User: Here is the target, an antitoxin Xre/MbcA/ParS-like toxin-binding domain-containing protein from Cytophagales: MATISQPPAQGSSPASARRRVTQPAGPAKTAYQPQRATSFAIIEQAQKGVPTQQVDQLAELLGISFKEMAIVLQVAERTLHRFRSEGQLDQQTSERLLLLENLTAHGLLVFDGRAEALADWLRYPLRELKGQAPLQWLNTISGFSLVDDVLTRIEYGVYS

And here is the starting minibinder: MIELLKKEKNKYEFKLKLNDREVEVNIYESEKRFFVFFPYKDKDGKPLRSVFMKFPRDTENIEEVLAKAIDQFKEEIQ

Modelled complex:
Amino acid sequence: MATISQPPAQGSSPASARRRVTQPAGPAKTAYQPQRATSFAIIEQAQKGVPTQQVDQLAELLGISFKEMAIVLQVAERTLHRFRSEGQLDQQTSERLLLLENLTAHGLLVFDGRAEALADWLRYPLRELKGQAPLQWLNTISGFSLVDDVLTRIEYGVYS
Amino acid sequence: MIELLKKEKNKYEFKLKLNDREVEVNIYESEKRFFVFFPYKDKDGKPLRSVFMKFPRDTENIEEVLAKAIDQFKEEIQ
Repeated sequence: MATISQPPAQGSSPASARRRVTQPAGPAKTAYQPQRATSFAIIEQAQKGVPTQQVDQLAELLGISFKEMAIVLQVAERTLHRFRSEGQLDQQTSERLLLLENLTAHGLLVFDGRAEALADWLRYPLRELKGQAPLQWLNTISGFSLVDDVLTRIEYGVYS
Repeated sequence: MIELLKKEKNKYEFKLKLNDREVEVNIYESEKRFFVFFPYKDKDGKPLRSVFMKFPRDTENIEEVLAKAIDQFKEEIQ
């Protein structure tokens, strides 16, 4: 079996690890952290309308472009730009964003909080999804459930 | 042959050769486990699927994880 082993790095590995964990103690817990929600909560929030700022927060977390987000939300890019100037999404767009947020919260749980892993997974062709990436299925409402079912299989160790 | 291409923020990218094809493998590390992504493409380079695996972190290092993942991947494509 080929090996990727190198002799341990001389001297600095423990110090490097410590430096990476020394971010300032601050209000990191106030950063955007999507949460799982019940269907009742999603419906209520969508009826009120969701702040457009959450579109940008979720897109940044998932590493998806404005164009890709517009496809997921099923609106024209010009419509999404208008929502930014208005500050709030309409009901249908809000619901799709909340479904994506709910899916994201589940994905973060599955990937132990590693957003980069979730973001890469969203673009990774999967056999269970007919050889397409999860992101490609999120242009339909049924696609959210389909992708969420795959996350559940990964979560409970059925996948792989 | 196995070549480490990149390591950043608990993510490893490896290049390896399987059956005369070069395969790039992504591994993400958390406090609890490793997540391993093997892309699988046909002989024309079109994506067919990925082989996704999880391994416990507290009993294994990156070298051991990669070796197990390669063996499992080889078994699944035969």

Where do they meet?

Model: The binder's strands lie across target helices and loops that present hydrophobic F111, W121, Y124 and I154 alongside acidic D112, E116 and D120. The binder also touches the target's N-terminus. It has only 78 residues, so any higher number belongs to the target, and edits are always to the binder. All structures and effects on binding here come from computational prediction, and none is measured.

User: What does K7->Q do in the first trial?

Model: It is predicted to be neutral. K7, on strand 1, has no lasting contact with the target, and glutamine only grazes the target's Q10. The starting design remains the current lead.

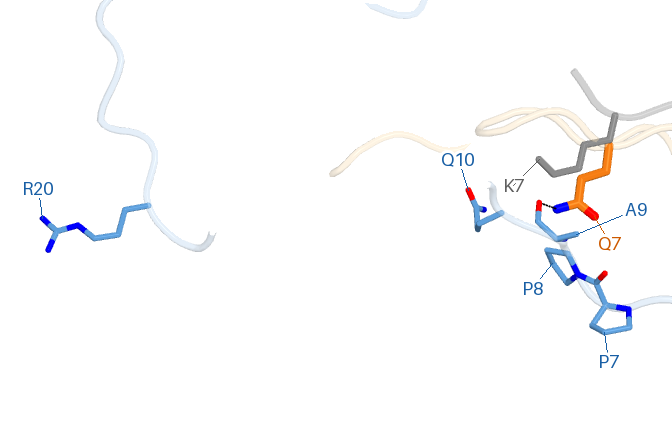
K7->Q near target residues P7 to Q10 and R20, with the old side chain gray, the new one orange and the target blue. Here and below, any dashes link polar atoms that lie close in one sampled model; the text counts only contacts that most of the models share.

User: What about Y28->D/F35->W?

Model: Predicted binding is sharply reduced. Y28, on strand 3, rests against E116, A117 and D120 and hydrogen-bonds to D120, while F35, on strand 4, covers F111 and D112. The variant has no reliable placement on the target. Aspartate may be repelled by the acidic patch, or tryptophan may be too large, but the two effects cannot be separated.

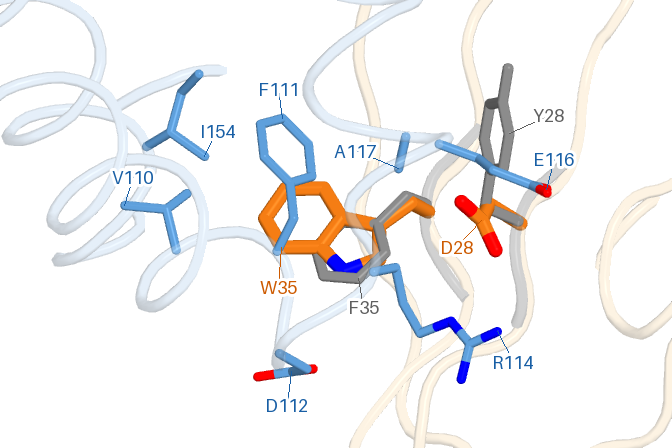
Y28->D/F35->W overlaid on the earlier pose, near target F111, D112, E116 and A117.

User: And L66->K?

Model: Predicted binding is unchanged. L66, in the binder's helix, lies against the target's I4, and lysine gives up that contact. The pose shifts, and binder I2 and F14 also leave the target's N-terminus, which suggests that this segment contributes little. The edit is not kept.

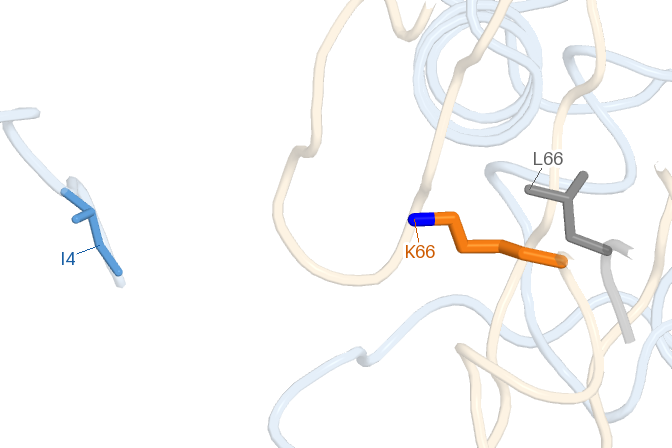
L66->K beside the target's I4.

User: How does E29->Q/S30->E fare?

Model: The pair is predicted to be strongly deleterious. E29, on strand 3, only brushes R114, but S30, in the following loop, hydrogen-bonds to D112 and sits against both D112 and R114. No dependable pose emerges afterward. A glutamate beside D112 could bring like charges together, though this trial cannot single out either edit.

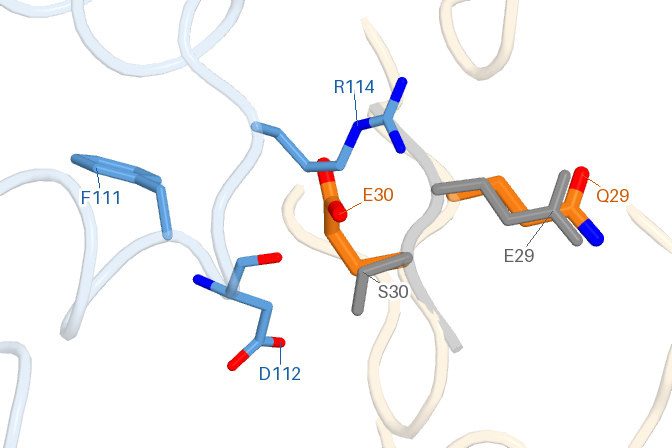
E29->Q/S30->E overlaid on the earlier pose, with target F111, D112 and R114.

User: What if the only edit is E29->Y?

Model: That is predicted to be neutral, and it is not carried forward. Tyrosine skims R114 just as glutamate does, although the pose shifts and binder N10 comes against R114. This position seems not to need its charge, which makes S30->E the likelier cause of the previous loss.

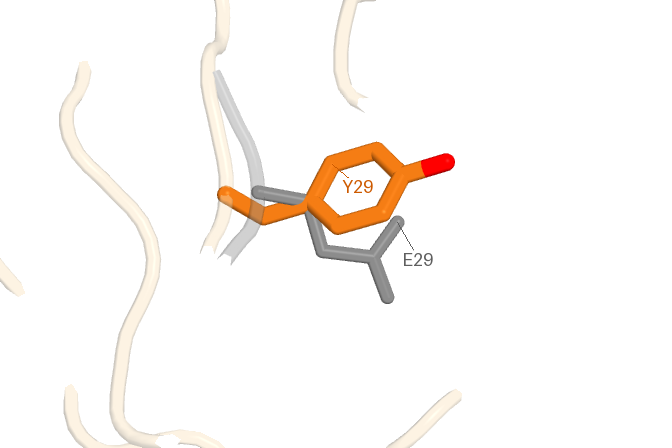
E29->Y, with the old binder overlaid on the new pose.

User: And S30->Y?

Model: Predicted binding is reduced. Serine's small hydroxyl fits against D112, whereas with tyrosine the binder cannot be placed with confidence. Both replacements tried here are larger than serine, so limited room is a plausible explanation.

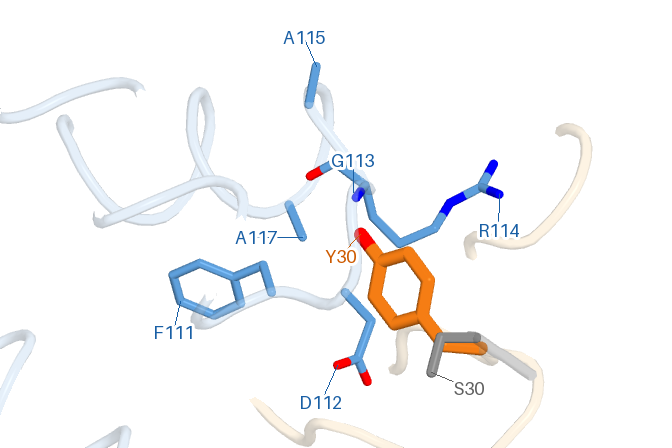
S30->Y overlaid on the earlier pose, near target F111 to A115 and A117.

User: What happens with P39->K?

Model: It is predicted to be highly beneficial, and the variant becomes the current lead. P39, on strand 4, leans on Y124. Lysine keeps that contact and adds a salt bridge to D120. As the pose shifts, binder N26 also hydrogen-bonds to D120, binder N10 gains a backbone hydrogen bond with R114, and contacts with the target's N-terminus fall away. Charge pairing probably helps, as may removing a proline, which lacks the backbone NH a strand normally uses.

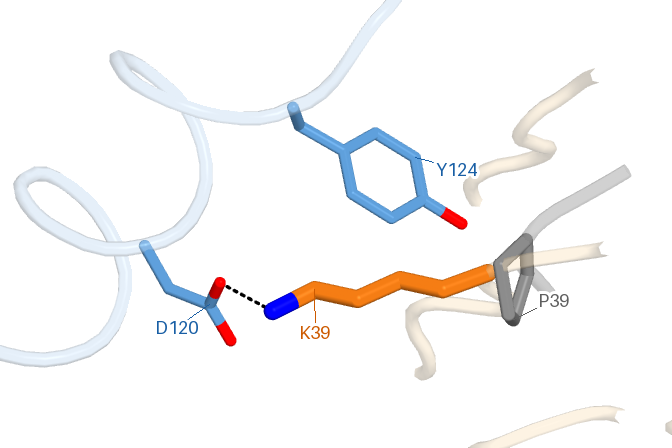
P39->K with target D120 and Y124.

User: How about K32->R?

Model: Predicted binding stays about the same, so the current lead keeps lysine. In this loop, K32 hardly reaches D112. Arginine forms a salt bridge with it, and binder R33 gains a hydrogen bond to the backbone of V110. The contacts do not explain why these additions bring no gain.

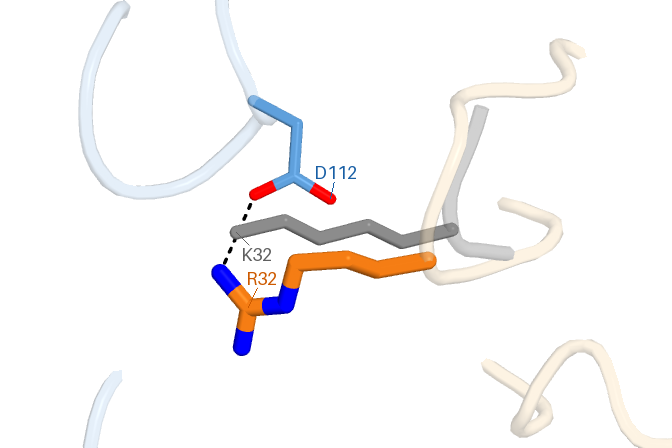
K32->R beside target D112.

User: What does S50->Q do?

Model: Predicted binding is improved, and the edit joins the current lead. S50, on strand 5, sits against Y124. The longer glutamine hydrogen-bonds to the backbone of W121 and Y124 and nestles among W121, Y124 and L126, while its own backbone pairs with that of P125. Binder K41 also settles against Y124. An amide on a longer arm appears well suited to reaching backbone groups between these hydrophobic side chains.

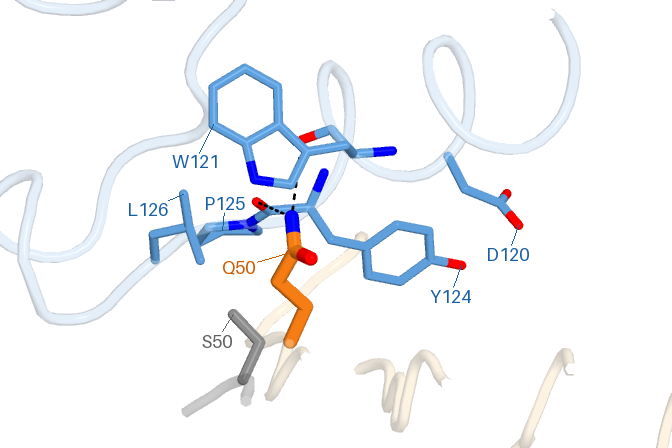
S50->Q with target D120, W121, Y124, P125 and L126.

User: And its neighbor, R49->S?

Model: This one is predicted to be neutral and is left behind. R49 lies close to the target's R127, another positive charge. Serine removes that pairing and only skirts Y124 to R127. Binder Y40 gains a backbone hydrogen bond with Y124 and binder P47 meets P125, but binder K39 and K41 lose packing against D120 and Y124, respectively. The changes may cancel out.

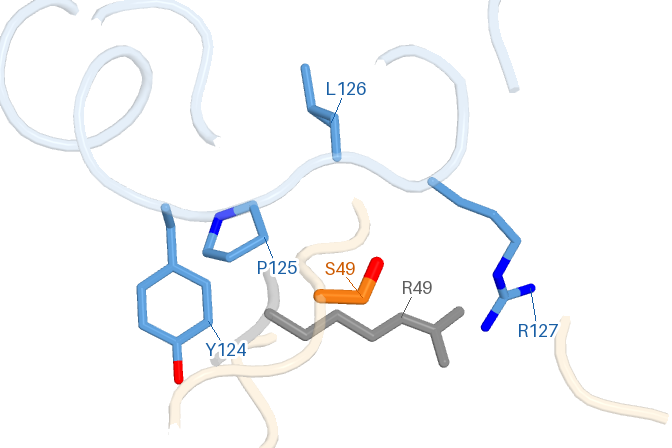
R49->S alongside target Y124 to R127.

User: What comes of F52->V/P56->K?

Model: Together they are predicted to be beneficial, and both enter the current lead. On strand 5, F52 rests on F111 and I154, whereas valine only lightly touches F111 and W121. Position 56 makes no lasting target contact before or after. Binder K32 gains a salt bridge to D112, and the contacts of binder Y40, P47, K39 and K41 change as they do with R49->S. Valine's preference for strands or the loss of a proline might help the sheet settle, but neither edit can be credited alone.

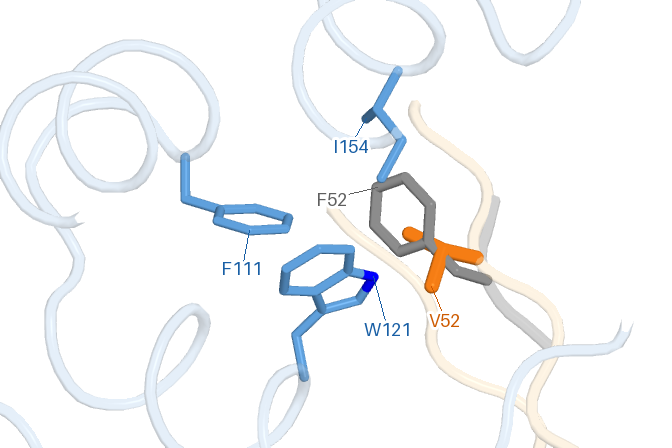
F52->V with target F111, W121 and I154.

User: What about F37->D/Q50->R?

Model: Predicted binding drops steeply. F37, on strand 4, covers F111, A117 and W121, and Q50 holds the backbone of W121 and Y124. The variant yields no trustworthy pose. Aspartate would put a charge on a hydrophobic patch, and arginine may not fit where the amide does, so either or both could be responsible.

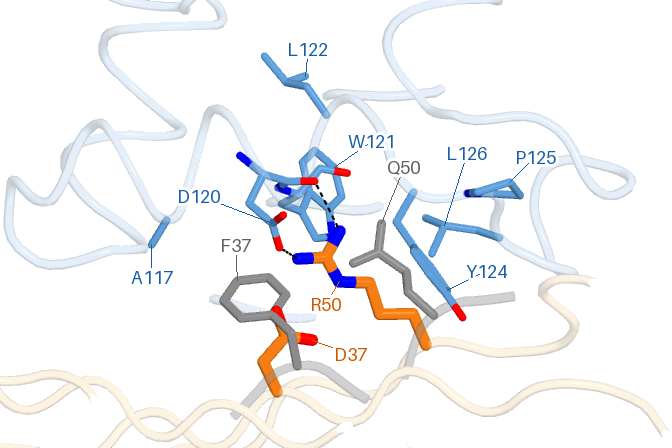
F37->D/Q50->R overlaid on the earlier pose, near target A117, W121, Y124 and L126.

User: And K54->R?

Model: It is predicted to be neutral, so lysine stays. From strand 5, K54 hydrogen-bonds to the backbone of I154 and E155. Arginine retains the bond to E155 and lies against that residue. Either long, basic donor seems adequate.

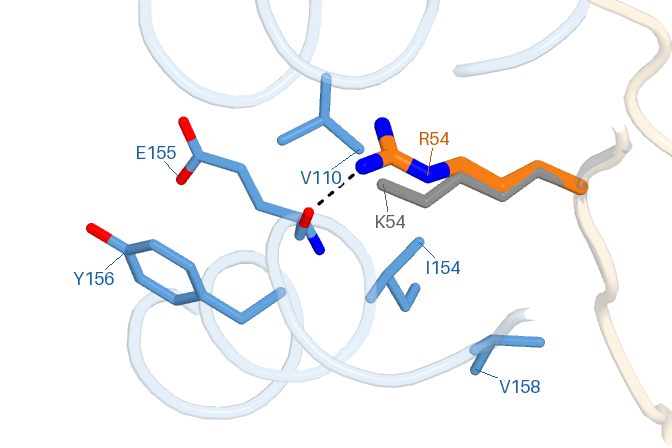
K54->R near target I154, E155 and Y156, with the old binder overlaid on the new pose.

User: How does K41->E turn out?

Model: The edit is predicted to be deleterious. K41, on strand 4, just brushes Y124, and glutamate makes no persistent contact. Binder F37 gains contact with D120, while binder Y40 loses its backbone hydrogen bond with Y124. These small changes explain little, though added negative charge may suit this acidic site poorly.

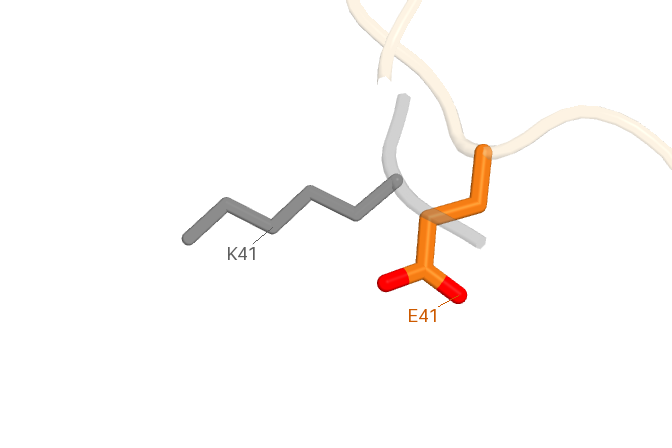
K41->E, with the old binder overlaid on the new pose.

User: What about Y28->Q?

Model: Predicted binding is reduced. Tyrosine spans E116, A117 and D120 and hydrogen-bonds to D120. Glutamine still touches A117 but bonds to R114 instead. The pose shifts, breaking the hydrogen bond from binder N26 to D120 and the salt bridge from binder K32 to D112. Since aspartate here is also part of a losing variant, the ring and its hydroxyl probably help position the sheet.

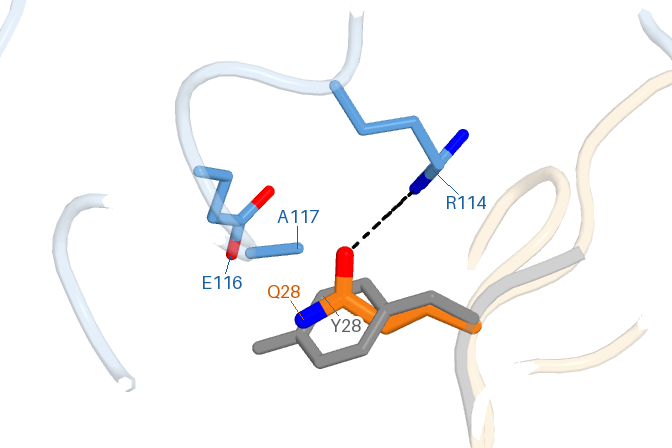
Y28->Q with target R114, E116 and A117, the old binder overlaid on the new pose.

User: And E31->K?

Model: Predicted binding is unchanged, and the edit is not adopted. Neither side chain at this loop position engages the target steadily, so extra positive charge seems to offer little without a partner.

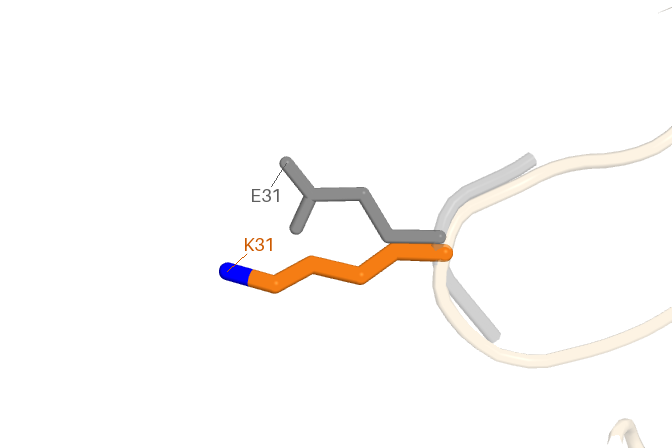
E31->K in the binder.

User: What does K32->I/K39->I do?

Model: The combination is predicted to be deleterious. The isoleucines still touch D112 and Y124, respectively, but cannot form the lysines' salt bridges to D112 and D120. Binder N26 also loses its hydrogen bond to D120, Y28 its packing there, and Y40 its backbone bond with Y124. This fits a preference for basic partners at the aspartates, though each edit's share is unknown.

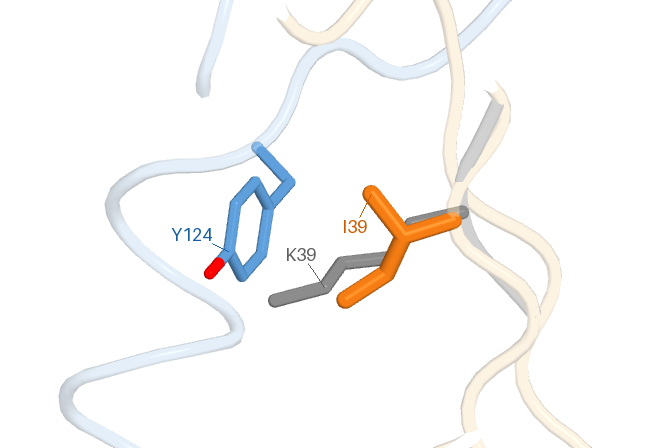
K39->I beside target Y124, with the old binder overlaid on the new pose.

User: And L48->W?

Model: Predicted binding is reduced. L48, on strand 5, only grazes Y124 and P125. Tryptophan presses against Y124, while binder R49 loses its packing on R127. The bulky ring may disturb its neighbors, but the contacts give no clear cause.

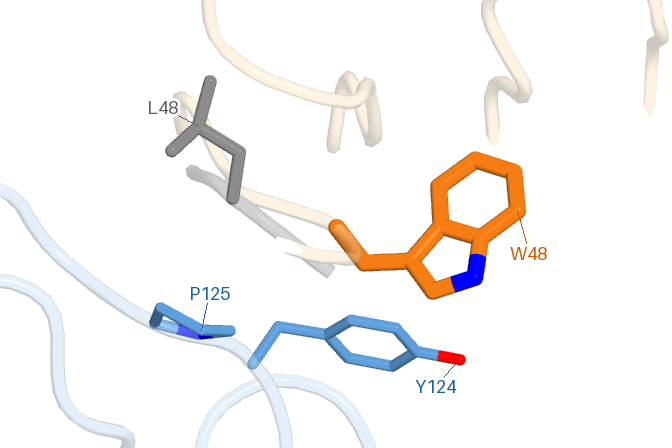
L48->W with target Y124 and P125.

User: Which design comes out best, and what does this target want?

Model: The best carries P39->K/S50->Q/F52->V/P56->K. It has a confidently modelled interface and much better predicted binding than the start. Its sequence is: MIELLKKEKNKYEFKLKLNDREVEVNIYESEKRFFVFFKYKDKDGKPLRQVVMKFKRDTENIEEVLAKAIDQFKEEIQ

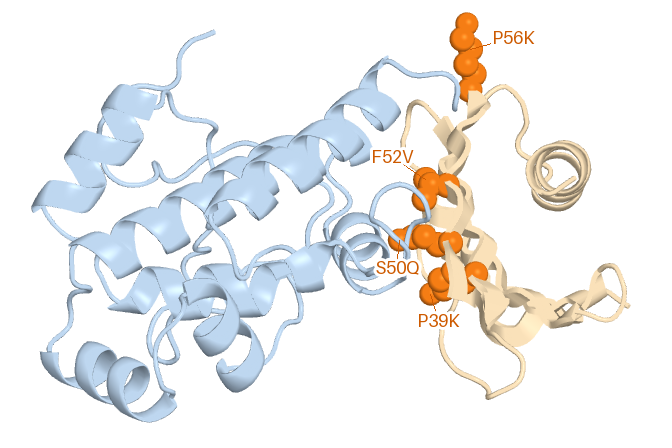
The final complex, with the target pale blue, the binder pale orange and the changed side chains as orange spheres.

The predictions favor a sheet that covers the target's hydrophobic patch and pairs with the acids beside it. The clearest single gains are lysine at binder position 39, reaching D120, and glutamine at 50, bonding to the backbone of W121 and Y124. They also favor tyrosine at 28 against D120 and a small serine at 30 against D112. F35 and F37 supply the hydrophobic cover around F111 and W121, although each is tested only in a paired edit. Binder K32 and R33 pair with D112, and lysine or arginine serves at both 32 and 54. V52 with K56 is favored as a pair.

The predictions argue against bulk at 30 or 48, glutamate at 41, shrinking Y28, replacing both K32 and K39 with isoleucine, and the variants that put acids at 28, 30 or 37. Binder positions 7, 29, 31, 49 and 66 look tolerant, and contact with the target's N-terminus appears dispensable.